Interviewer: The surface this minibinder covers, on a monooxygenase from Actinomycetes, is a helical stretch and the strand beside it, with charged residues scattered among nonpolar ones.

The target sequence is MSELAGQVGSFRVLLTVRVKPGLEADFEKAWAQGSAEVTAQPANLGHTLARSAQEDSVYYVVSDWTDRHSFLAFESSAEHVAHREKLHPYRNGGSLAMMHLVEGAG

The 77-residue starting binder is SGKYTEEGKEEALREVIAMLSFMGFENVEAIRARLEQLKREDPSVIPYLAESLEEEVKKYGSKILKRLLALVKEVAQ

The predicted pose of the binder on its target:
Amino acid sequence: MSELAGQVGSFRVLLTVRVKPGLEADFEKAWAQGSAEVTAQPANLGHTLARSAQEDSVYYVVSDWTDRHSFLAFESSAEHVAHREKLHPYRNGGSLAMMHLVEGAG
Amino acid sequence: SGKYTEEGKEEALREVIAMLSFMGFENVEAIRARLEQLKREDPSVIPYLAESLEEEVKKYGSKILKRLLALVKEVAQ
């Protein structure tokens, strides 16, 4: 019998970012400059920026972590909050979803 | 009431700060909705968040954390 029932998979954060029109290239550069700090975290499994294929000036950040606690501890630290504030001026809205990945059985 | 342990309240604090940090304050409705849900689940979480955020604001002086604190106080009413 499989003991995968009830096991919590890795933790994913999906951020939808609406960037102010005209600031897209500057936003991408600023995001890239901060990405290494995130990917250096032992609990980070991936951290990706993508442009929407459907809407101008819309981006998705997909950030994968070993667990929710590790993400929350890193993202809520005072140092990282200050770093994230640097990206806020480029933004014109967005949304956040946090989720556990469902581990497939095949 | 009483659904959250002290550890649970601390994790709720980390969550709302992380929401602010990751997505910014331009979508305050998402943060407010989460706070209202926490309040419904255990009203004592809200004073815990307010007190903890006052300490964070004093320590770091962040304008964004000040705005989060103001939102928490609105939900507390």
């Amino acid at each position: 019998m499989s003991e995968l029932a009830g096991q919590v998979g890795s933790f994913r954060v999906l951020l939808t970012v609406r960037v102010k029109p005209g600031l897209e290239a500057d936003f991408e550069k600023a995001w890239a400059q901060g990405s290494a700090e995130v990917t250096a975290q032992p609990a980070n499994l991936g951290h990706t920026l993508a442009r929407s294929a459907q809407e101008d000036s819309v981006y998705y950040v997909v950030s994968d972590w070993t667990d929710r606690h590790s993400f929350l501890a890193f993202e809520s630290s005072a140092e990282h909050v200050a770093h994230r504030e640097k990206l806020h001026p480029y933004r014109n809205g967005g949304s956040l979803a946090m989720m556990h990945l469902v581990e497939g059985a095949g | 009431s009483g659904k959250y342990t002290e550890e649970g309240k601390e994790e709720a604090l980390r969550e709302v700060i992380a929401m602010l940090s990751f997505m910014g304050f331009e979508n305050v409705e998402a943060i407010r909705a989460r706070l209202e849900q926490l309040k419904r689940e255990d009203p004592s979480v809200i004073p815990y968040l307010a007190e903890s955020l006052e300490e964070e604001v004093k320590k770091y002086g962040s304008k964004i954390l000040k705005r989060l604190l103001a939102l928490v106080k609105e939900v507390a009413q």

How do they meet?

Designer: All structures and binding outcomes here come from a computational model, and none is measured. The binder's first helix lies along target Arg68, Leu72, Glu75 and Ser76 and reaches Leu96 on the strand. The following loop meets target Arg91 and Gly93, while the start of the fourth helix sits against target Glu85 and His88. Each candidate is compared with the reference, the best design so far.

Interviewer: What happens with F22A in the first helix and E26D in the loop after it?

Designer: The candidate ranks far higher and becomes the reference. Binder Phe22 reaches target Val13, Leu15, Glu75, Arg84 and Leu96; alanine keeps only Leu96 and the backbone hydrogen bond to Arg91. Binder Asp26 retains the salt bridge to target Arg91, adding contact with Asn92 and a hydrogen bond to the Gly93 backbone. The ring may crowd a partly charged site, or the shorter acid may fit the strand better, but the effects cannot be separated.

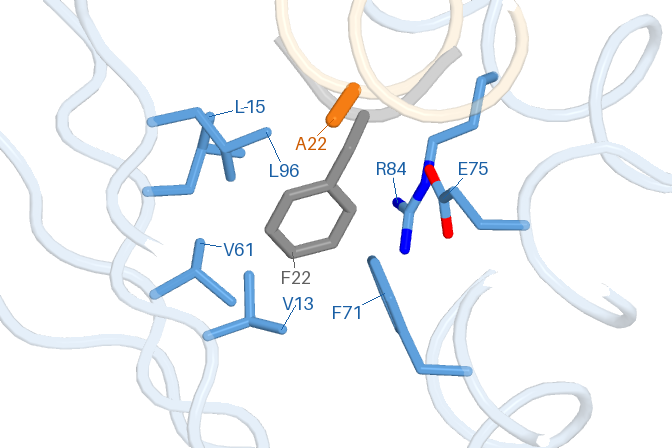
F22A beside target Val13, Leu15, Glu75, Arg84 and Leu96, with the old side chain gray, the new one orange and target residues blue. Throughout, dashed lines are the polar contacts of just the one model drawn; a bond that most other predictions lack is treated as absent in the text.

Interviewer: With both carried forward, how about S21V in the first helix and I64L in the fourth?

Designer: Predicted binding is greatly reduced. Binder Ser21 hydrogen-bonds to both the side chain and backbone of target Glu75. Valine has no hydroxyl and merely rests there, a plausible cost. Meanwhile, binder residue 64 loses target Val81, and binder Met19 loses target Leu96.

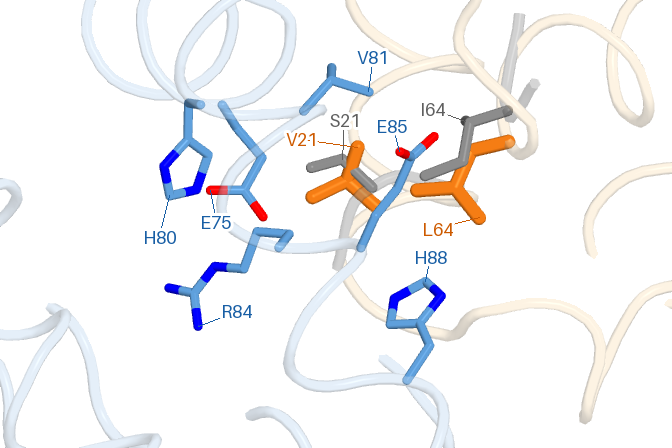
S21V and I64L with target Glu75, Val81, Arg84, Glu85 and His88.

Interviewer: And E11D with R14I, both in the first helix?

Designer: That pair ranks lower. Binder Asp11 keeps the salt bridge to target Arg68 but lacks glutamate's hydrogen bond to His69. Binder Ile14 still touches target Leu72 but gives up arginine's bond to Ser76. Lost polar reach may explain the decline.

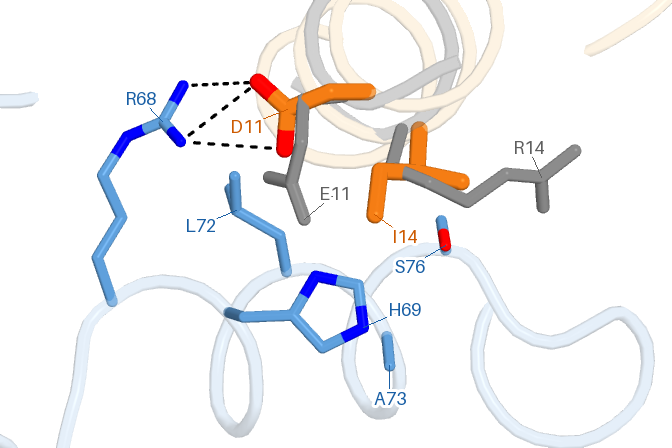
E11D and R14I with target Arg68, His69, Leu72 and Ser76.

Interviewer: What about L20A in the first helix and S62L in the loop before the fourth?

Designer: Predicted binding is improved, and both changes join the reference. Binder Ser62 only grazes the target, whereas leucine settles against its Ala78, Val81, Ala82 and Glu85. Binder residue 20 hardly reaches target His88 in either form. Covering that mostly nonpolar patch is a likely benefit, although neither change appears alone.

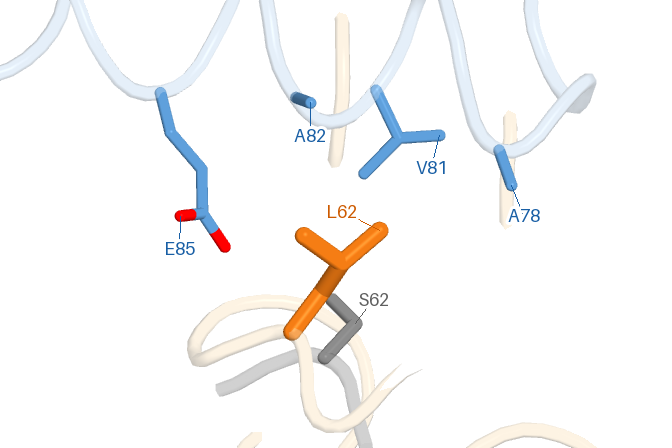
S62L with target Ala78, Val81, Ala82 and Glu85.

Interviewer: How do A22D and I64R fare?

Designer: They are computed to be strongly unfavorable. Binder Asp22 gains a salt bridge to target Arg84 but sits near the like charge of Glu75. Binder Arg64 hydrogen-bonds to target His88 while losing Val81. Repulsion and lost nonpolar contact may outweigh the new bonds.

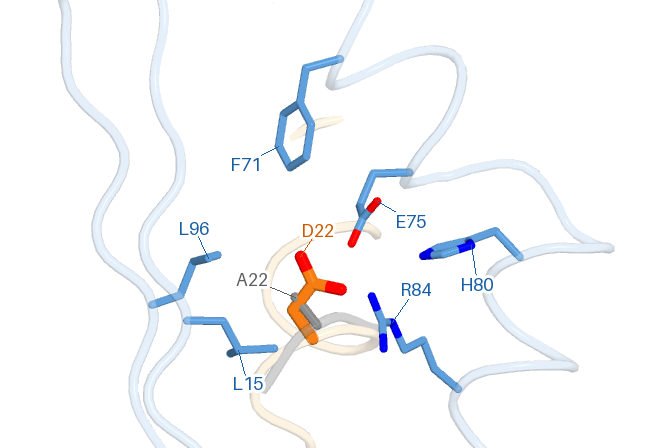
A22D with target Glu75, Arg84 and Leu96.

Interviewer: What do E11S and A18L do in the first helix?

Designer: The candidate ranks far lower. Binder Ser11 loses glutamate's bonds to target Arg68 and His69. Binder Leu18 reaches target Phe71, Leu72 and Leu96 instead of Glu75, and binder Ser21 also lets go of that glutamate. The added bulk may disturb its neighbors.

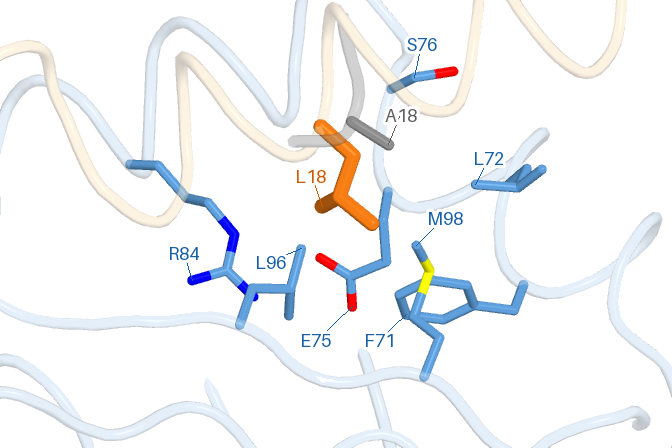
A18L with target Phe71, Leu72, Glu75 and Leu96.

Interviewer: And E11K together with I64V?

Designer: Predicted binding is reduced. Binder Lys11 has no stable partner, as one might expect when a positive charge replaces the acid facing target Arg68. The smaller binder Val64 keeps target Val81 and Glu85 but loses His88. A new hydrogen bond from binder Arg14 to target Ser76 apparently does not compensate.

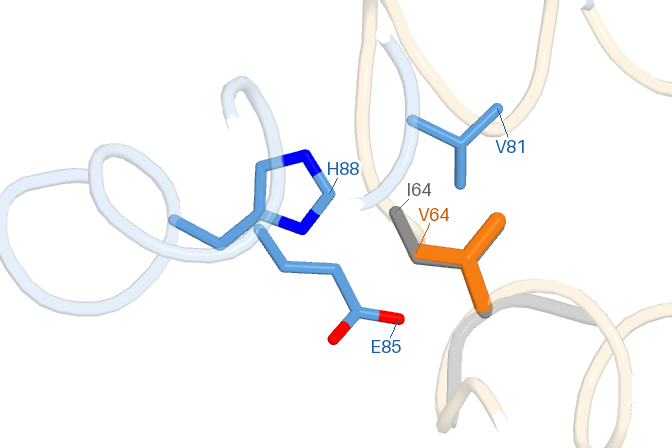
I64V with target Val81, Glu85 and His88.

Interviewer: Where does A20K with D26L rank?

Designer: Far lower, and the binder cannot be placed reliably, so its new contacts are unknown. Leucine cannot reproduce the salt bridge from binder Asp26 to target Arg91. That is one possible cause, though the lysine, at a position on the fringe of the interface, may contribute.

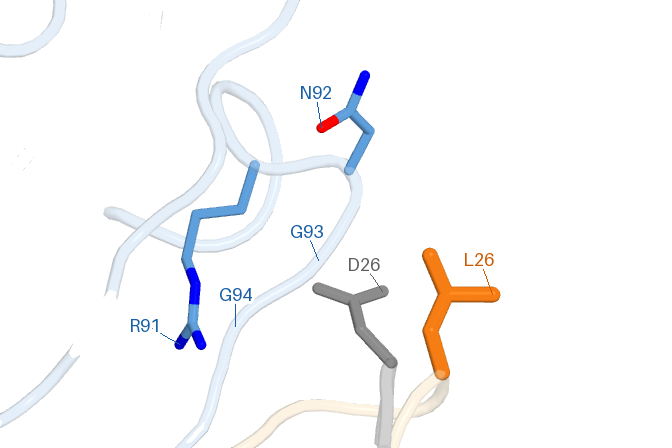
D26L with target Arg91, Asn92, Gly93 and Gly94.

Interviewer: Suppose the first helix takes I17R and M23W.

Designer: This is computed to be highly unfavorable, with no dependable arrangement of the complex. In the reference, binder Ile17 rests on target Ser76, and binder Met23 lies against target Ser95 and Leu96. A rigid indole may fit poorly where flexible methionine sits, but the added arginine could matter as much.

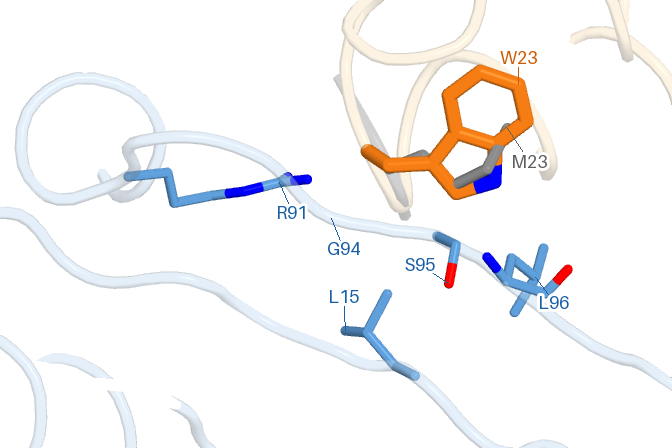
M23W with target Leu15, Arg91, Ser95 and Leu96.

Interviewer: What follows from R14G and I64H?

Designer: A large reduction in predicted binding. Binder Gly14 lacks the side chain that lies on target Leu72 and Ala73, and glycine tends to destabilize helices. Binder His64 only brushes target Val81 and Arg84, losing isoleucine's hold on Glu85 and His88. The binder also shifts, with its Met23 leaving target Arg91 and Leu96, so the effects extend beyond the changed positions.

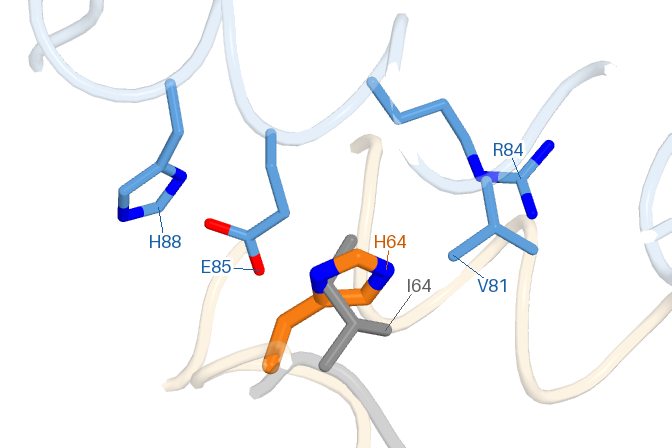
I64H with target Val81, Arg84, Glu85 and His88.

Interviewer: How does A22G with I64L compare?

Designer: It ranks lower. Without its methyl group, binder residue 22 loses target Leu96, and its backbone bond to Glu75 disappears too. Binder Leu64 keeps target Val81 and Glu85 but misses His88. Leucine and isoleucine are the same size, so that difference probably reflects where they branch.

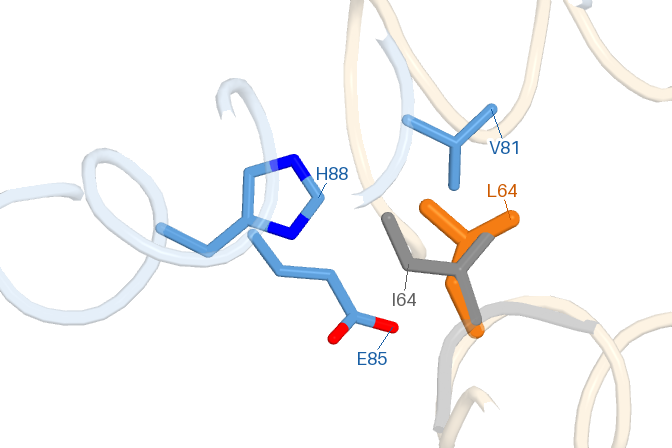
I64L with target Val81, Glu85 and His88.

Interviewer: And if I64L comes with S21A?

Designer: Then the candidate ranks far lower. Binder Ala21 loses the hydrogen bonds to target Glu75, binder Leu64 again misses target His88, and binder Asp26 loses its salt bridge to target Arg91. Since I64L costs less when paired with A22G, the serine hydroxyl seems important, which also fits the S21V candidate.

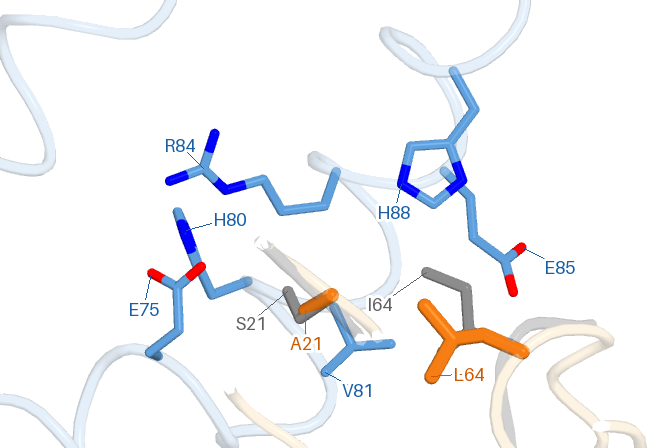
S21A and I64L with target Glu75, Val81, Arg84, Glu85 and His88.

Interviewer: What is the outcome for E11Q and M23R?

Designer: Predicted binding is sharply reduced, and the binder's placement is uncertain. Glutamine removes the charge that pairs with target Arg68, while arginine puts a positive charge where methionine lies near target Arg91 and Leu96. Either could hurt, but there are no trustworthy new contacts to judge from.

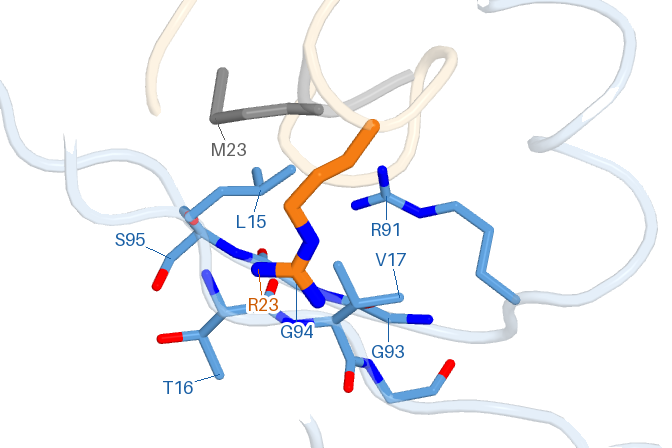
M23R laid onto the reference pose, with target Leu15, Arg91, Gly93, Gly94 and Ser95.

Interviewer: What about N27Q in the loop after the first helix and K63M in the fourth helix?

Designer: They rank far lower. Binder residue 27 scarcely meets the target either way, and binder residue 63 keeps its backbone bond to target Glu85, so the local contacts do not explain it. Elsewhere, hydrogen bonds vanish from binder Ser21 to target Glu75 and from binder Asp26 to target Gly93, suggesting an indirect effect.

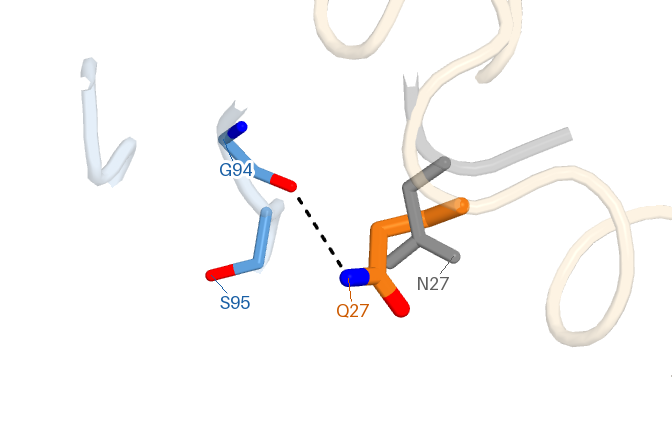
N27Q with target Gly94 and Ser95.

Interviewer: How does E15H in the first helix do alongside I64L?

Designer: It is computed to be unfavorable. Binder His15 touches target Met98 and keeps Leu72, but offers Arg68 a hydrogen bond in place of glutamate's salt bridge. Binder Glu11 loses its bond to target His69, and binder Leu64 lacks the contact with target His88. Weaker charge pairing may share responsibility with the altered branching.

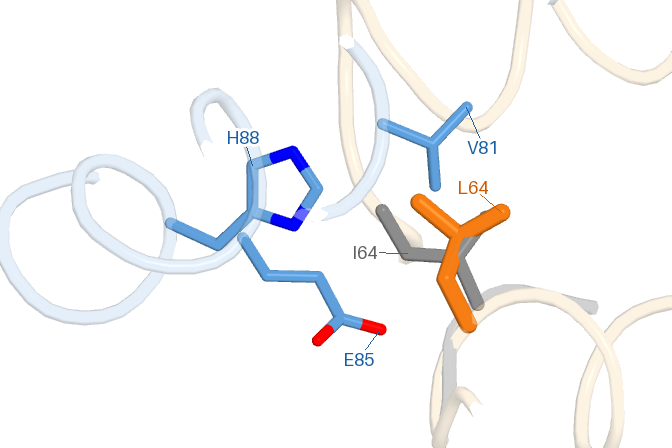
I64L beside target Val81, Glu85 and His88.

Interviewer: And A22T with L62Y?

Designer: That candidate ranks far lower. Binder Thr22 presses against target Glu75 without alanine's backbone bond to it, and binder Ser21 sits less snugly there. Binder Tyr62 keeps target Ala78, Val81 and Ala82 but loses Glu85. Crowding is possible, though these modest differences do not fully explain so large a drop.

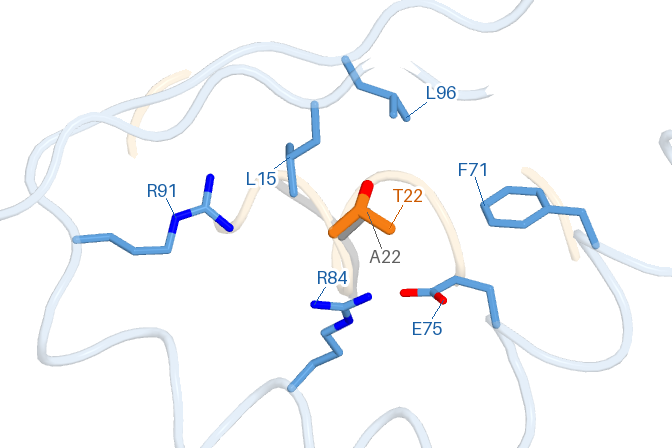
A22T with target Glu75, Arg84, Arg91 and Leu96.

Interviewer: What happens with A18T and A22R?

Designer: The pair is computed to be strongly unfavorable, and no reliable binding geometry emerges. In the reference, both binder alanines sit close to target Glu75, with residue 22 also touching target Leu96. A branched threonine and a long arginine may simply need more room than this surface offers.

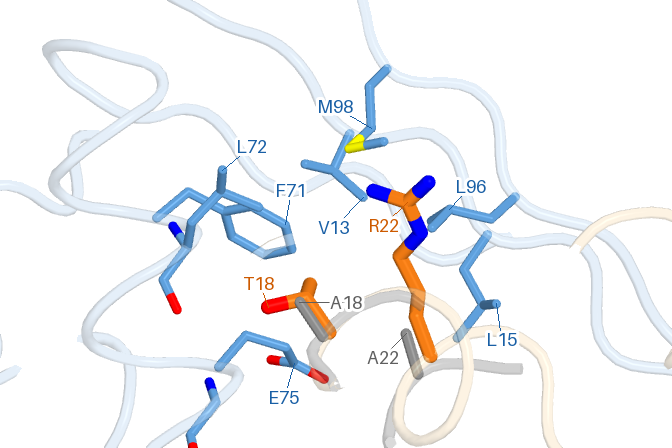
A18T and A22R laid onto the reference pose, with target Leu15, Phe71, Leu72, Glu75 and Leu96.

Interviewer: Which design ranks highest overall?

Designer: The one carrying L20A, F22A, E26D and S62L. It ranks far higher than the start, and its interface is predicted with confidence.

Its sequence is SGKYTEEGKEEALREVIAMASAMGFDNVEAIRARLEQLKREDPSVIPYLAESLEEEVKKYGLKILKRLLALVKEVAQ

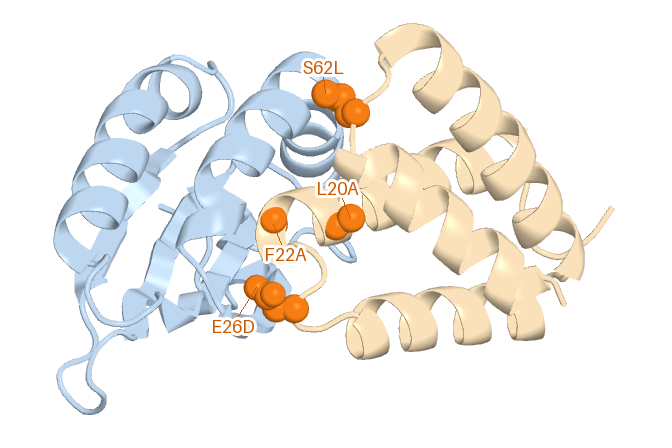
The whole final complex, with the target pale blue, the binder pale orange and side chains that differ from the start as orange spheres.

Interviewer: So what does this target want from a binder?

Designer: Because the changes come in pairs, preferences at single positions are inferences. Along the binder's first helix, the predictions favor glutamates at 11 and 15 facing target Arg68, with binder Arg14 lying across target Leu72. Further along, they favor small side chains: alanines at 18 and 22, and a serine at 21 to hydrogen-bond with target Glu75. Binder Ile17 and Met23 supply nonpolar contact on either side.

Beyond that helix, they favor a short acid at binder position 26 for target Arg91 and Gly93, leucine at 62 over target Ala78, Val81 and Ala82, and isoleucine at 64 spanning target Val81, Glu85 and His88.

They disfavor candidates that remove those acids or the serine hydroxyl, add bulk at binder positions 18, 22 or 23, put glycine in the first helix, or reshape binder Ile64. Even changes at the interface's edge, such as binder positions 27 and 63, call for care, and a new contact is of little predicted value if it comes at the cost of the bonds around it.